User: An isoleucine on one helix of a putative endonuclease from Alphaproteobacteria lies where the CDR2 and CDR3 loops of a nanobody converge.

The target sequence is MRGGWVYIMTNRPNGTLYTGVTSNIGRRAYEHREGLVEGFTKRYGLKRLVYMEFYERITDAIQRESNMKHWPRAWKAQLIVNYNPGWVDLFETLNQ

The starting nanobody is QVQLVESGGGMVQPGGSLRLSCAASGFTFDEYGMSWVRRAPGKGPEWVSYINSDSDIILYADSVKGRFTISRDNAKNTLYLQMNSLKPEDTALYYCARGPAFPGSNSYWGQGTQVTVSS

The two are predicted to dock like this:
């Protein structure tokens, strides 16, 4: 059974947030950075990966992402701050 | 206001095909994963399939794998379910849902479209 990633994209520290789920975080983050994903992230230039969370079961990742989409922004921001206080782009950690 | 409107149901013989559509409005469709759920006569809801916002995750219930294909067109705010090799046990009211539609999930469902498979 394959796993999945819940992740958050932004344009800048404390900027606009997008929550997603993917089976391949490296490929998906690259696609967002290059503007290859049509939709919200491309429309608002959300190219910085600031949060990622792995689940061994992809259905758990899907459920987590669905729950987080109903969260107030403040809860998502706190999750990011706890994990990545500098709001650093995590993409480089995936490819190096 | 979230609105999900299913269509494309009907009566078909075993082995036949149908394509269901779900027109979505009242929310940003391309930000949400979507599901199909069905309710057979006298039974509770059964999750059928899930597709995430950009179609890189697609899941099926074992009972429909290889026969059903979920897809979406984010430009048209529409979710689809292509149903091939239909069996009498596929007879159900089919609902479009925003989200994974797992037990305990906070999902919004449409009114449903009836699929009847009988000779």
């Amino acid at each position: 059974m394959r796993g999945g990633w819940v992740y958050i994209m932004t344009n800048r520290p404390n900027g606009t947030l997008y929550t997603g789920v993917t089976s391949n975080i490296g490929r998906r983050a690259y696609e967002h950075r290059e503007g290859l994903v049509e939709g919200f992230t491309k429309r608002y230039g959300l190219k910085r990966l600031v949060y990622m969370e792995f689940y061994e079961r992809i259905t758990d990742a899907i459920q987590r992402e669905s729950n987080m989409k109903h969260w107030p922004r403040a809860w998502k921001a706190q999750l990011i701050v706890n994990y990545n206080p500098g709001w650093v782009d995590l993409f480089e950690t995936l490819n190096q | 206001q979230v609105q999900l409107v299913e269509s494309g149901g009907g009566m078909v013989q075993p082995g036949g095909s149908l394509r269901l559509s779900c027109a979505a409005s009242g929310f940003t469709f391309d930000e949400y994963g979507m599901s199909w759920v069905r309710r057979a006569p006298g039974k509770g809801p059964e999750w059928v399939s899930y597709i995430n916002s950009d179609s890189d995750i697609i899941l099926y219930a074992d009972s429909v794998k290889g026969r059903f294909t979920i897809s979406r067109d984010n430009a048209k705010n529409t979710l689809y379910l292509q149903m091939n090799s239909l069996k009498p046990e596929d007879t159900a009211l089919y609902y479009c849902a925003r989200g994974p539609a797992f037990p305990g999930s906070n999902s919004y469902w449409g009114q449903g479209t009836q699929v009847t498979v009988s000779s």

How should I read what follows?

Reply: Every structure and binding effect here is computed, and none is measured. That isoleucine is target Ile62. Numbering is sequential along each chain rather than by an antibody scheme.

User: Binder Glu31 in CDR1 rests on target Phe40 and makes a backbone hydrogen bond to Lys69. Is E31Y favourable or unfavourable for binding?

Reply: Favourable, by prediction, so this becomes the working design. Tyr31 keeps both contacts and adds target Tyr18, probably because a ring suits these aromatic neighbours. Binder Asp54 also gains target Val37, while binder Leu59 loses target Ile58.

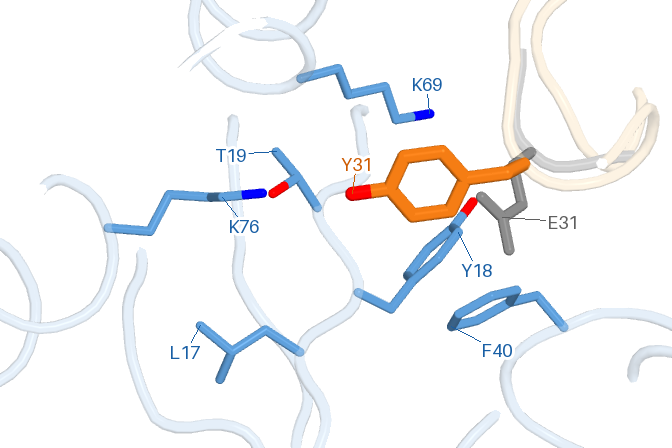
E31Y, with the old side chain gray, the new one orange, and target residues including Tyr18, Phe40 and Lys69 blue. Throughout, dashed lines are the polar contacts of just the one model drawn; the description keeps to bonds found in a majority of the models.

User: Binder Tyr50 in CDR2 leans on target Ile62. Where does Y50I stand against the working design?

Reply: Behind it in predicted binding. Ile50 touches target Thr59, Ile62 and Gln63, but the nanobody sits differently. The broad ring may help hold the original orientation.

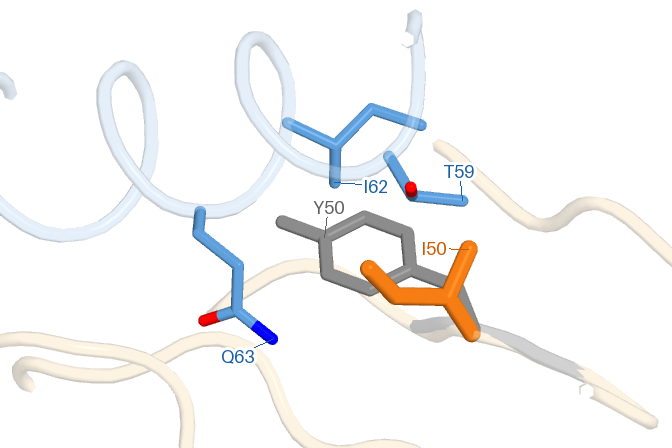
Y50I near target Thr59, Ile62 and Gln63, with the old binder laid onto the new pose.

User: Binder Asp30 forms a salt bridge with target Arg43, and binder Ser53 hydrogen-bonds to target Tyr18. Does a design with D30S and S53F bind more or less avidly?

Reply: Far less avidly, the predictions say. Both polar links vanish: Ser30 only grazes the target, and Phe53 lies against target Tyr18 and Val37. Binder Tyr31 and Asp54 also lose target Phe40 and Val37, respectively. Lost bonds, crowding or both could be responsible.

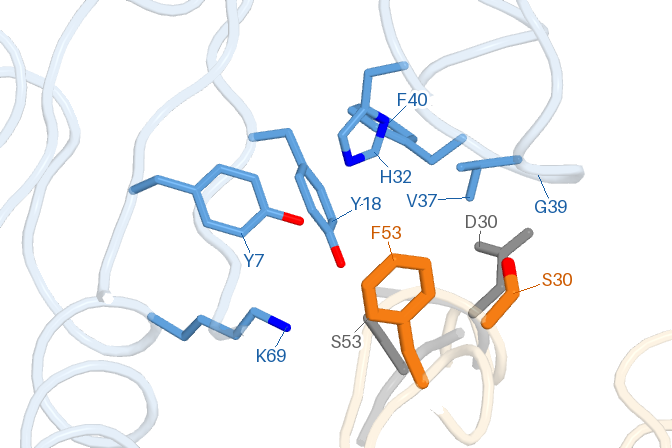
S53F and D30S near target Tyr18, Val37 and Phe40.

User: Binder Tyr31 contacts target Tyr18, Phe40 and Lys69, while binder Tyr50 covers target Ile62. Predict the consequence of Y31N with Y50N for engagement.

Reply: Probably much weaker engagement. No reliable pose emerges, perhaps because small amides cannot replace the packing surface of the rings.

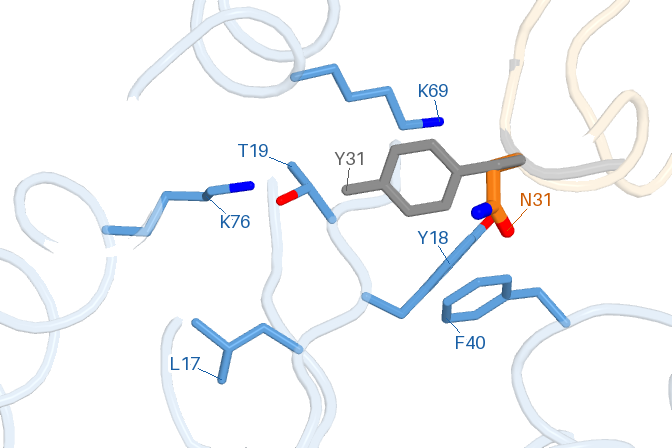
Y31N laid onto the earlier pose, near target Tyr18, Phe40 and Lys69.

User: In the binder's CDR3, Gly104 has no lasting target contact and Asn106 brushes target His70. G104P with N106D: keep or toss?

Reply: Keep; predicted binding improves, and both join the working design. Neither new residue holds on to the target, so contacts do not explain the gain. Proline might stiffen the loop, but the two substitutions are not assessed separately.

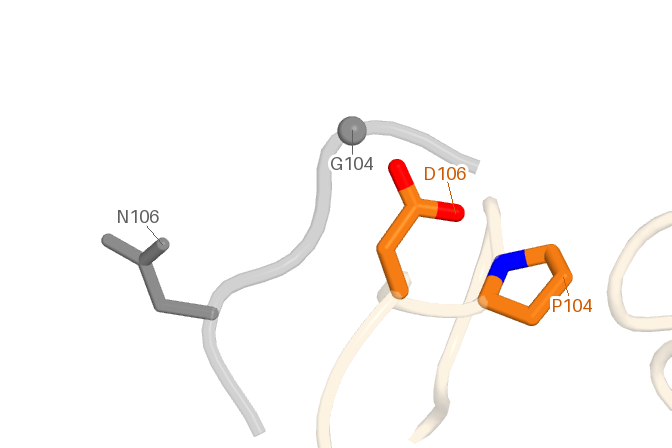
N106D and G104P, with the old binder laid onto the new pose.

User: Binder Tyr50 meets target Ile62, while binder Asn52 and Ser53 hydrogen-bond to the target's Val21 backbone and Tyr18, respectively. With Y50A, N52F and S53R, is binding kept, gained or lost?

Reply: It is expected to fall sharply, and no trustworthy pose remains. Removing a ring while enlarging two small polar residues plausibly spoils the fit of CDR2.

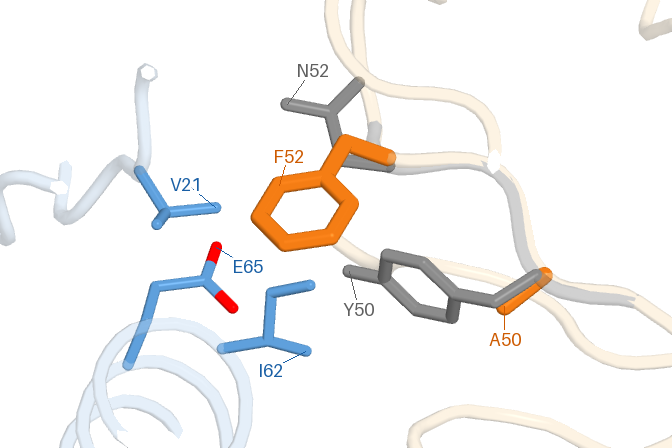
Y50A and N52F laid onto the earlier pose, near target Val21, Ile62 and Glu65.

User: Binder Leu59 touches target Ile62, and binder Pro100 touches target Ile62 and Ser66. Is L59I with P100G favourable or unfavourable?

Reply: Unfavourable, as modelled. Ile59 still reaches Ile62, whereas Gly100 trades the proline's packing for a backbone hydrogen bond to Ser66. Lost packing and a looser CDR3 are plausible causes, though L59I may contribute.

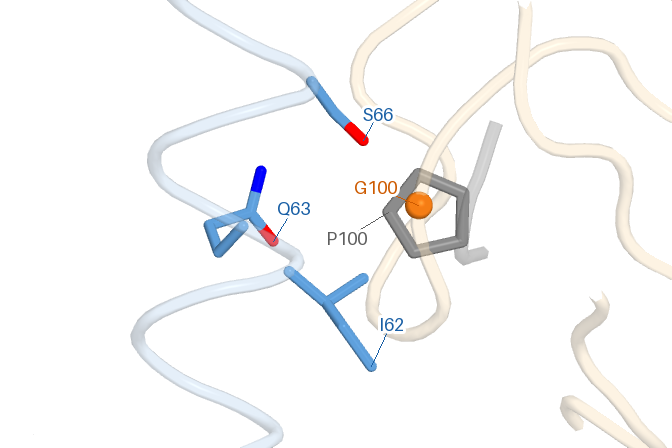
P100G beside target Ile62, Gln63 and Ser66.

User: Binder Met34 in CDR1 makes no consistent target contact. Where does M34S stand?

Reply: About level in predicted binding, so the working design keeps methionine. Serine makes no consistent contact either, which probably explains the indifference.

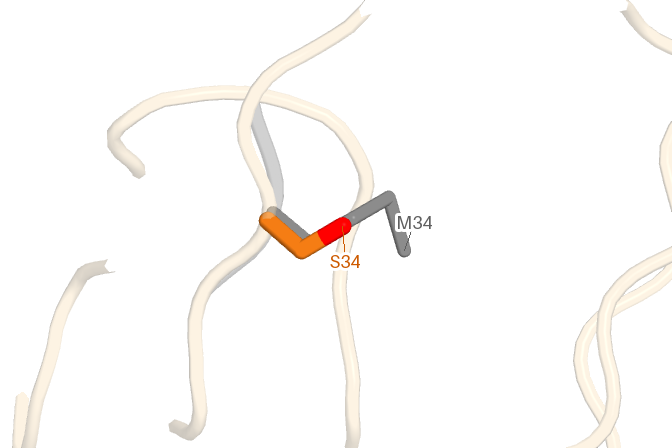
M34S, with no target residue close enough to draw.

User: Binder Tyr31 sits against target Tyr18, Phe40 and Lys69, while binder Asp106 has no steady partner. Do Y31E and D106Q make it bind more or less avidly?

Reply: Much less avidly, by prediction, with no dependable pose. Giving up the helpful ring probably costs something, but the starting design docks with Glu31, so that reversal may not be the whole explanation.

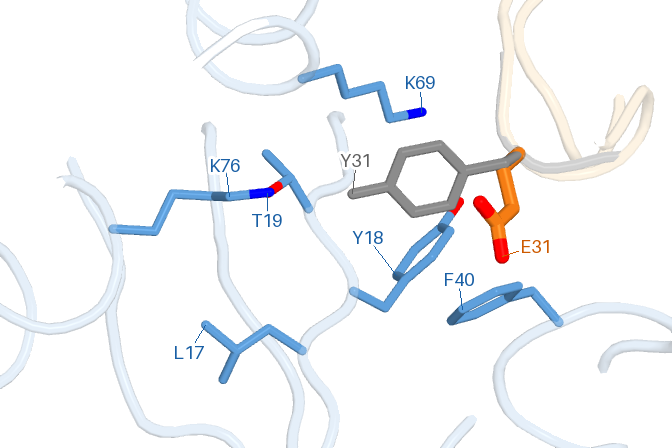
Y31E laid onto the earlier pose, near target Tyr18, Phe40 and Lys69.

User: Binder Asp54 salt-bridges target Arg28 and touches Val37. Binder Leu59 meets target Ile62, and binder Gly99 skims target Ser66. What do D54Y, L59K and G99A mean for engagement?

Reply: Far weaker engagement is predicted, and the nanobody cannot be placed with confidence. Losing an acid beside arginine and putting a charge against isoleucine could both hurt.

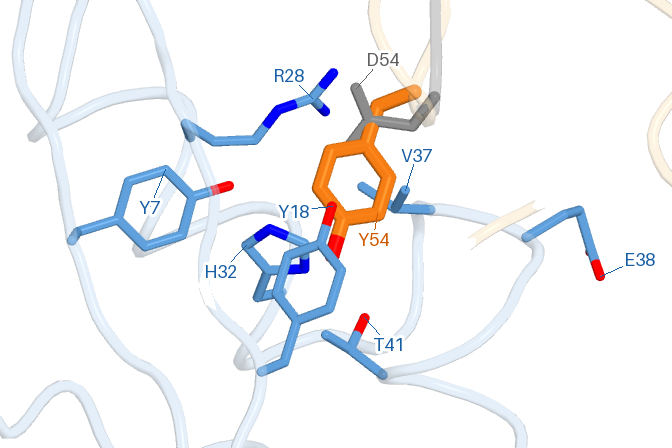
D54Y laid onto the earlier pose, near target Tyr18, Arg28, His32 and Val37.

User: Binder Tyr32 rests on target Lys69, and binder Pro100 on target Ile62 and Ser66. Binder Asp56 hydrogen-bonds to target Thr22 and pairs with Arg27 and Arg28. Y32Q, D56Q and P100N: keep or toss?

Reply: Toss; computed binding worsens greatly, and the pose is uncertain. Neutral glutamine cannot form the aspartate's salt bridges, and lost packing at the other positions may add to the cost.

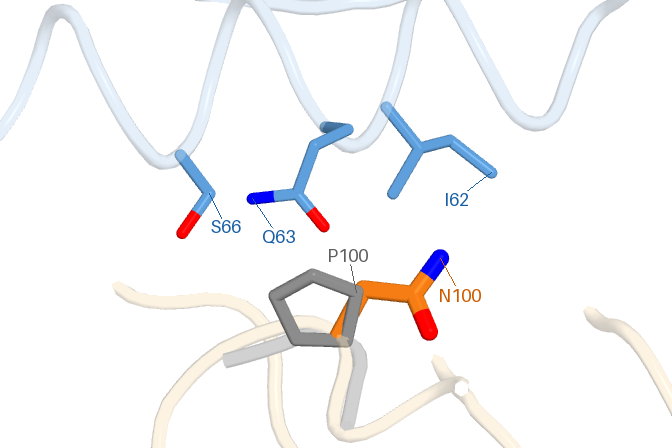
P100N laid onto the earlier pose, near target Ile62, Gln63 and Ser66.

User: Binder Thr28 in CDR1 only just reaches target Phe40 and Arg43. Does T28D keep, gain or lose binding?

Reply: It is expected to keep about the same binding, and is not carried forward. Asp28 grazes the same residues, apparently too lightly for its charge to matter.

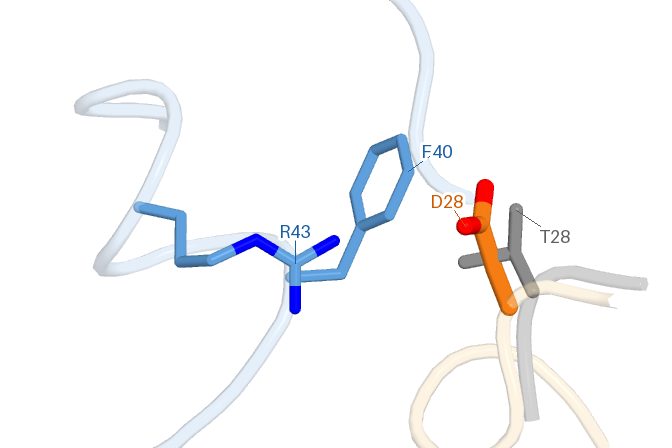
T28D beside target Phe40 and Arg43.

User: Binder Tyr31 contacts target Tyr18, Phe40 and Lys69, binder Asp56 holds target Thr22, Arg27 and Arg28, and binder Asp106 has no regular contact. Are Y31E, D56E and D106G together favourable or unfavourable?

Reply: Strongly unfavourable in the predictions, with no convincing pose. The ring is gone again, and glutamate may be too long for the place Asp56 fills, but their shares cannot be separated.

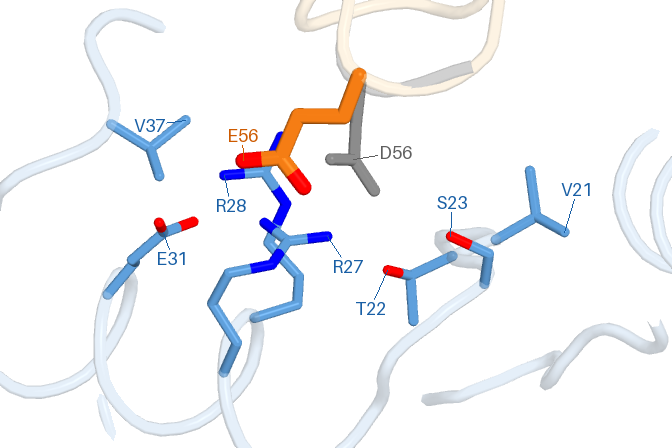
D56E laid onto the earlier pose, near target Thr22, Arg27 and Arg28.

User: Binder Asp54 and Asp56 both pair with target Arg28. Where does D54L with D56E stand?

Reply: Far behind the working design in modelled binding. The pose changes, and neither new residue stays in contact. This patch seems to need precisely placed acids, since one longer acid does not hold it.

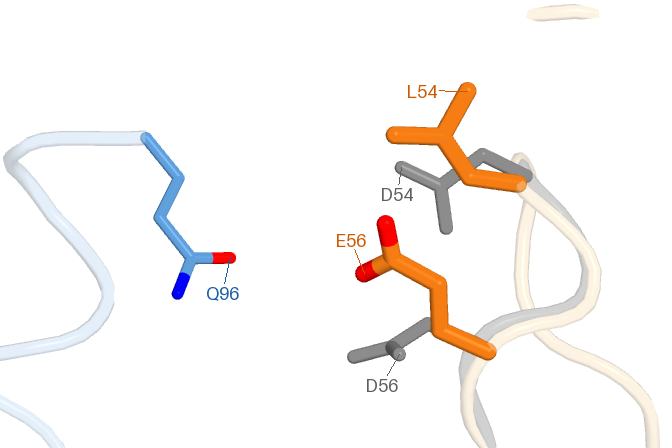
D56E and D54L with target Gln96, the old binder laid onto the new pose.

User: Binder Gly33 in CDR1, and Ser55 and Ile58 in CDR2, all lack stable target contacts. With G33S, S55G and I58E, does it bind more or less avidly?

Reply: More avidly, by prediction, and all three enter the working design. They still lack stable contacts, but binder Asp54 gains hydrogen bonds to target Tyr7, Tyr18 and His32. Together they may let CDR2 settle into a better shape.

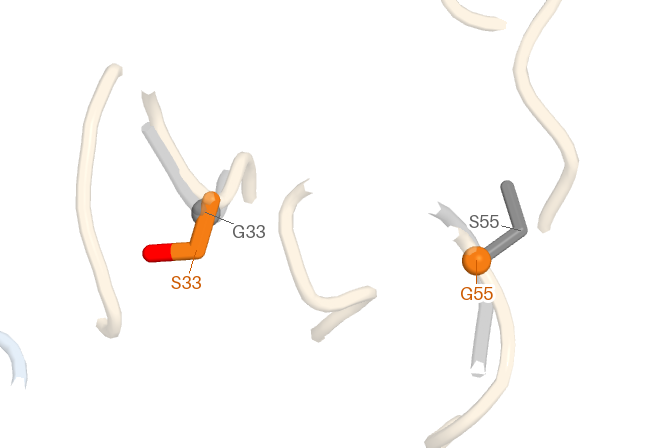
G33S and S55G, with no target residue close enough to draw.

User: Binder Ser53 hydrogen-bonds to target Tyr18. Predict the consequence of S53H for engagement.

Reply: Probably much weaker engagement. His53 keeps that bond and presses against Tyr18, yet binder Asp54 loses its bonds to target Tyr7, Tyr18 and His32. Bulk here seems to disturb the neighbour, consistent with the designs carrying phenylalanine or arginine.

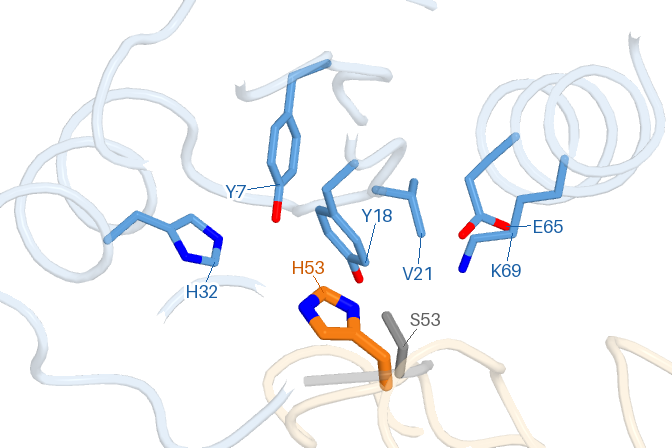
S53H among target Tyr7, Tyr18 and His32.

User: Binder Thr28 now rests on target Phe40, while binder Pro103 in CDR3 has no lasting contact. T28D with P103G: keep or toss?

Reply: Either; predicted binding hardly moves, and the working design stays unchanged. Asp28 exchanges that packing for a salt bridge to target Arg43, perhaps an even trade, and Gly103 finds no steady partner.

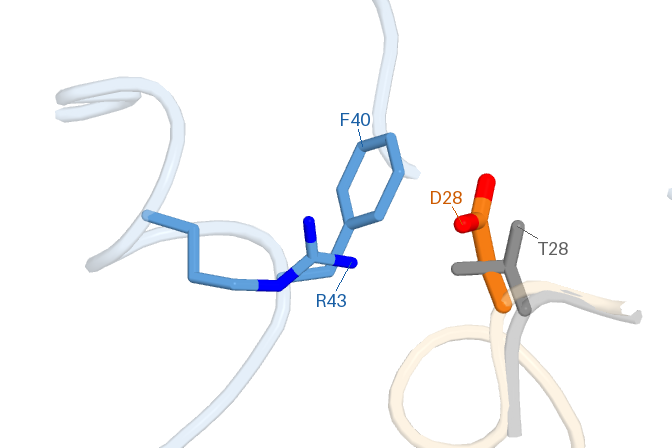
T28D near target Phe40 and Arg43.

User: Binder Asp30 contacts target Gly39, Phe40 and Arg43; binder Tyr31 meets target Tyr18, Phe40 and Lys69; binder Asp56 holds target Thr22 and Arg28. Do D30N, Y31D and D56E keep, gain or lose binding?

Reply: A large loss is expected. Asn30 disengages, Asp31 makes hydrogen bonds without the ring's packing, and Glu56 bonds to target Thr22 and Ser23 but loses Arg28. Binder Thr28 leaves target Phe40, and binder Asp54 loses target Tyr7 and Tyr18 while nearing the like-charged target Glu31. The new bonds apparently cannot repay these losses.

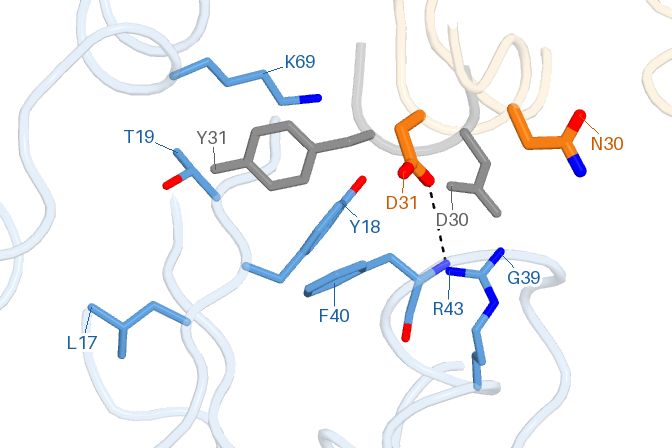
Y31D and D30N near target Tyr18, Phe40, Arg43 and Lys69.

User: Binder Tyr50 lies on target Ile62, and binder Phe102 on target Thr59 and Ile62. Is Y50F with F102S favourable or unfavourable?

Reply: Very unfavourable, as computed, and no reliable pose appears. Serine probably leaves part of Ile62 uncovered, although the missing tyrosine hydroxyl may matter too.

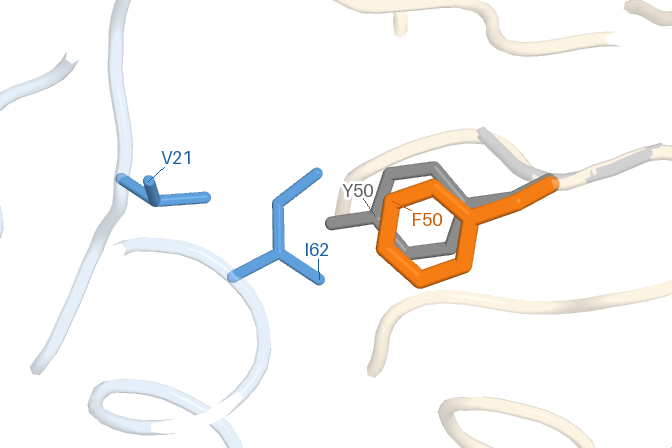
Y50F laid onto the earlier pose, near target Val21 and Ile62.

User: Which design is best overall?

Reply: The one carrying E31Y, G33S, S55G, I58E, G104P and N106D, which is predicted to bind far better than the start, with a confidently modelled interface.

Its sequence is QVQLVESGGGMVQPGGSLRLSCAASGFTFDYYSMSWVRRAPGKGPEWVSYINSDGDIELYADSVKGRFTISRDNAKNTLYLQMNSLKPEDTALYYCARGPAFPPSDSYWGQGTQVTVSS

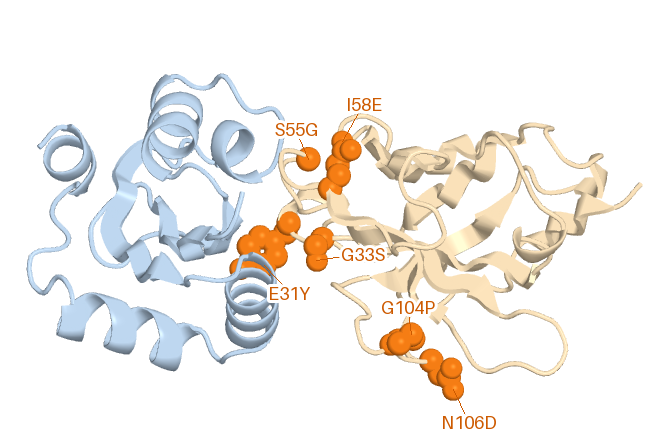
The final complex, with the target pale blue, the binder pale orange and side chains that differ from the start as orange spheres.

User: What does this target want from a binder?

Reply: The predictions favour nonpolar cover for target Ile62, supplied by binder Tyr50, Leu59, Pro100 and Phe102, with binder Ile57 against target Val21, Thr22 and Ile58. In CDR1, they favour tyrosine at binder position 31, against target Tyr18, Phe40 and Lys69, beside an aspartate at 30 that pairs with target Arg43.

In CDR2 they favour short polar side chains. Binder Asn52 bonds to the target's Val21 backbone, Ser53 to its Tyr18, Asp54 to its Tyr7, Tyr18 and His32, and Asp56 to its Thr22 and Arg28. Substitutions without direct contacts can also help, possibly by shaping the loops, while binder positions 28 and 34 tolerate those tried.

They disfavour bulk at binder position 53, loss of the rings at 31, 50, 100 or 102, and replacement of the aspartates at 30, 54 or 56, even by glutamate at 56. Only at 31, 50 and 53 do single substitutions support these warnings; the others rest on combinations and are less certain.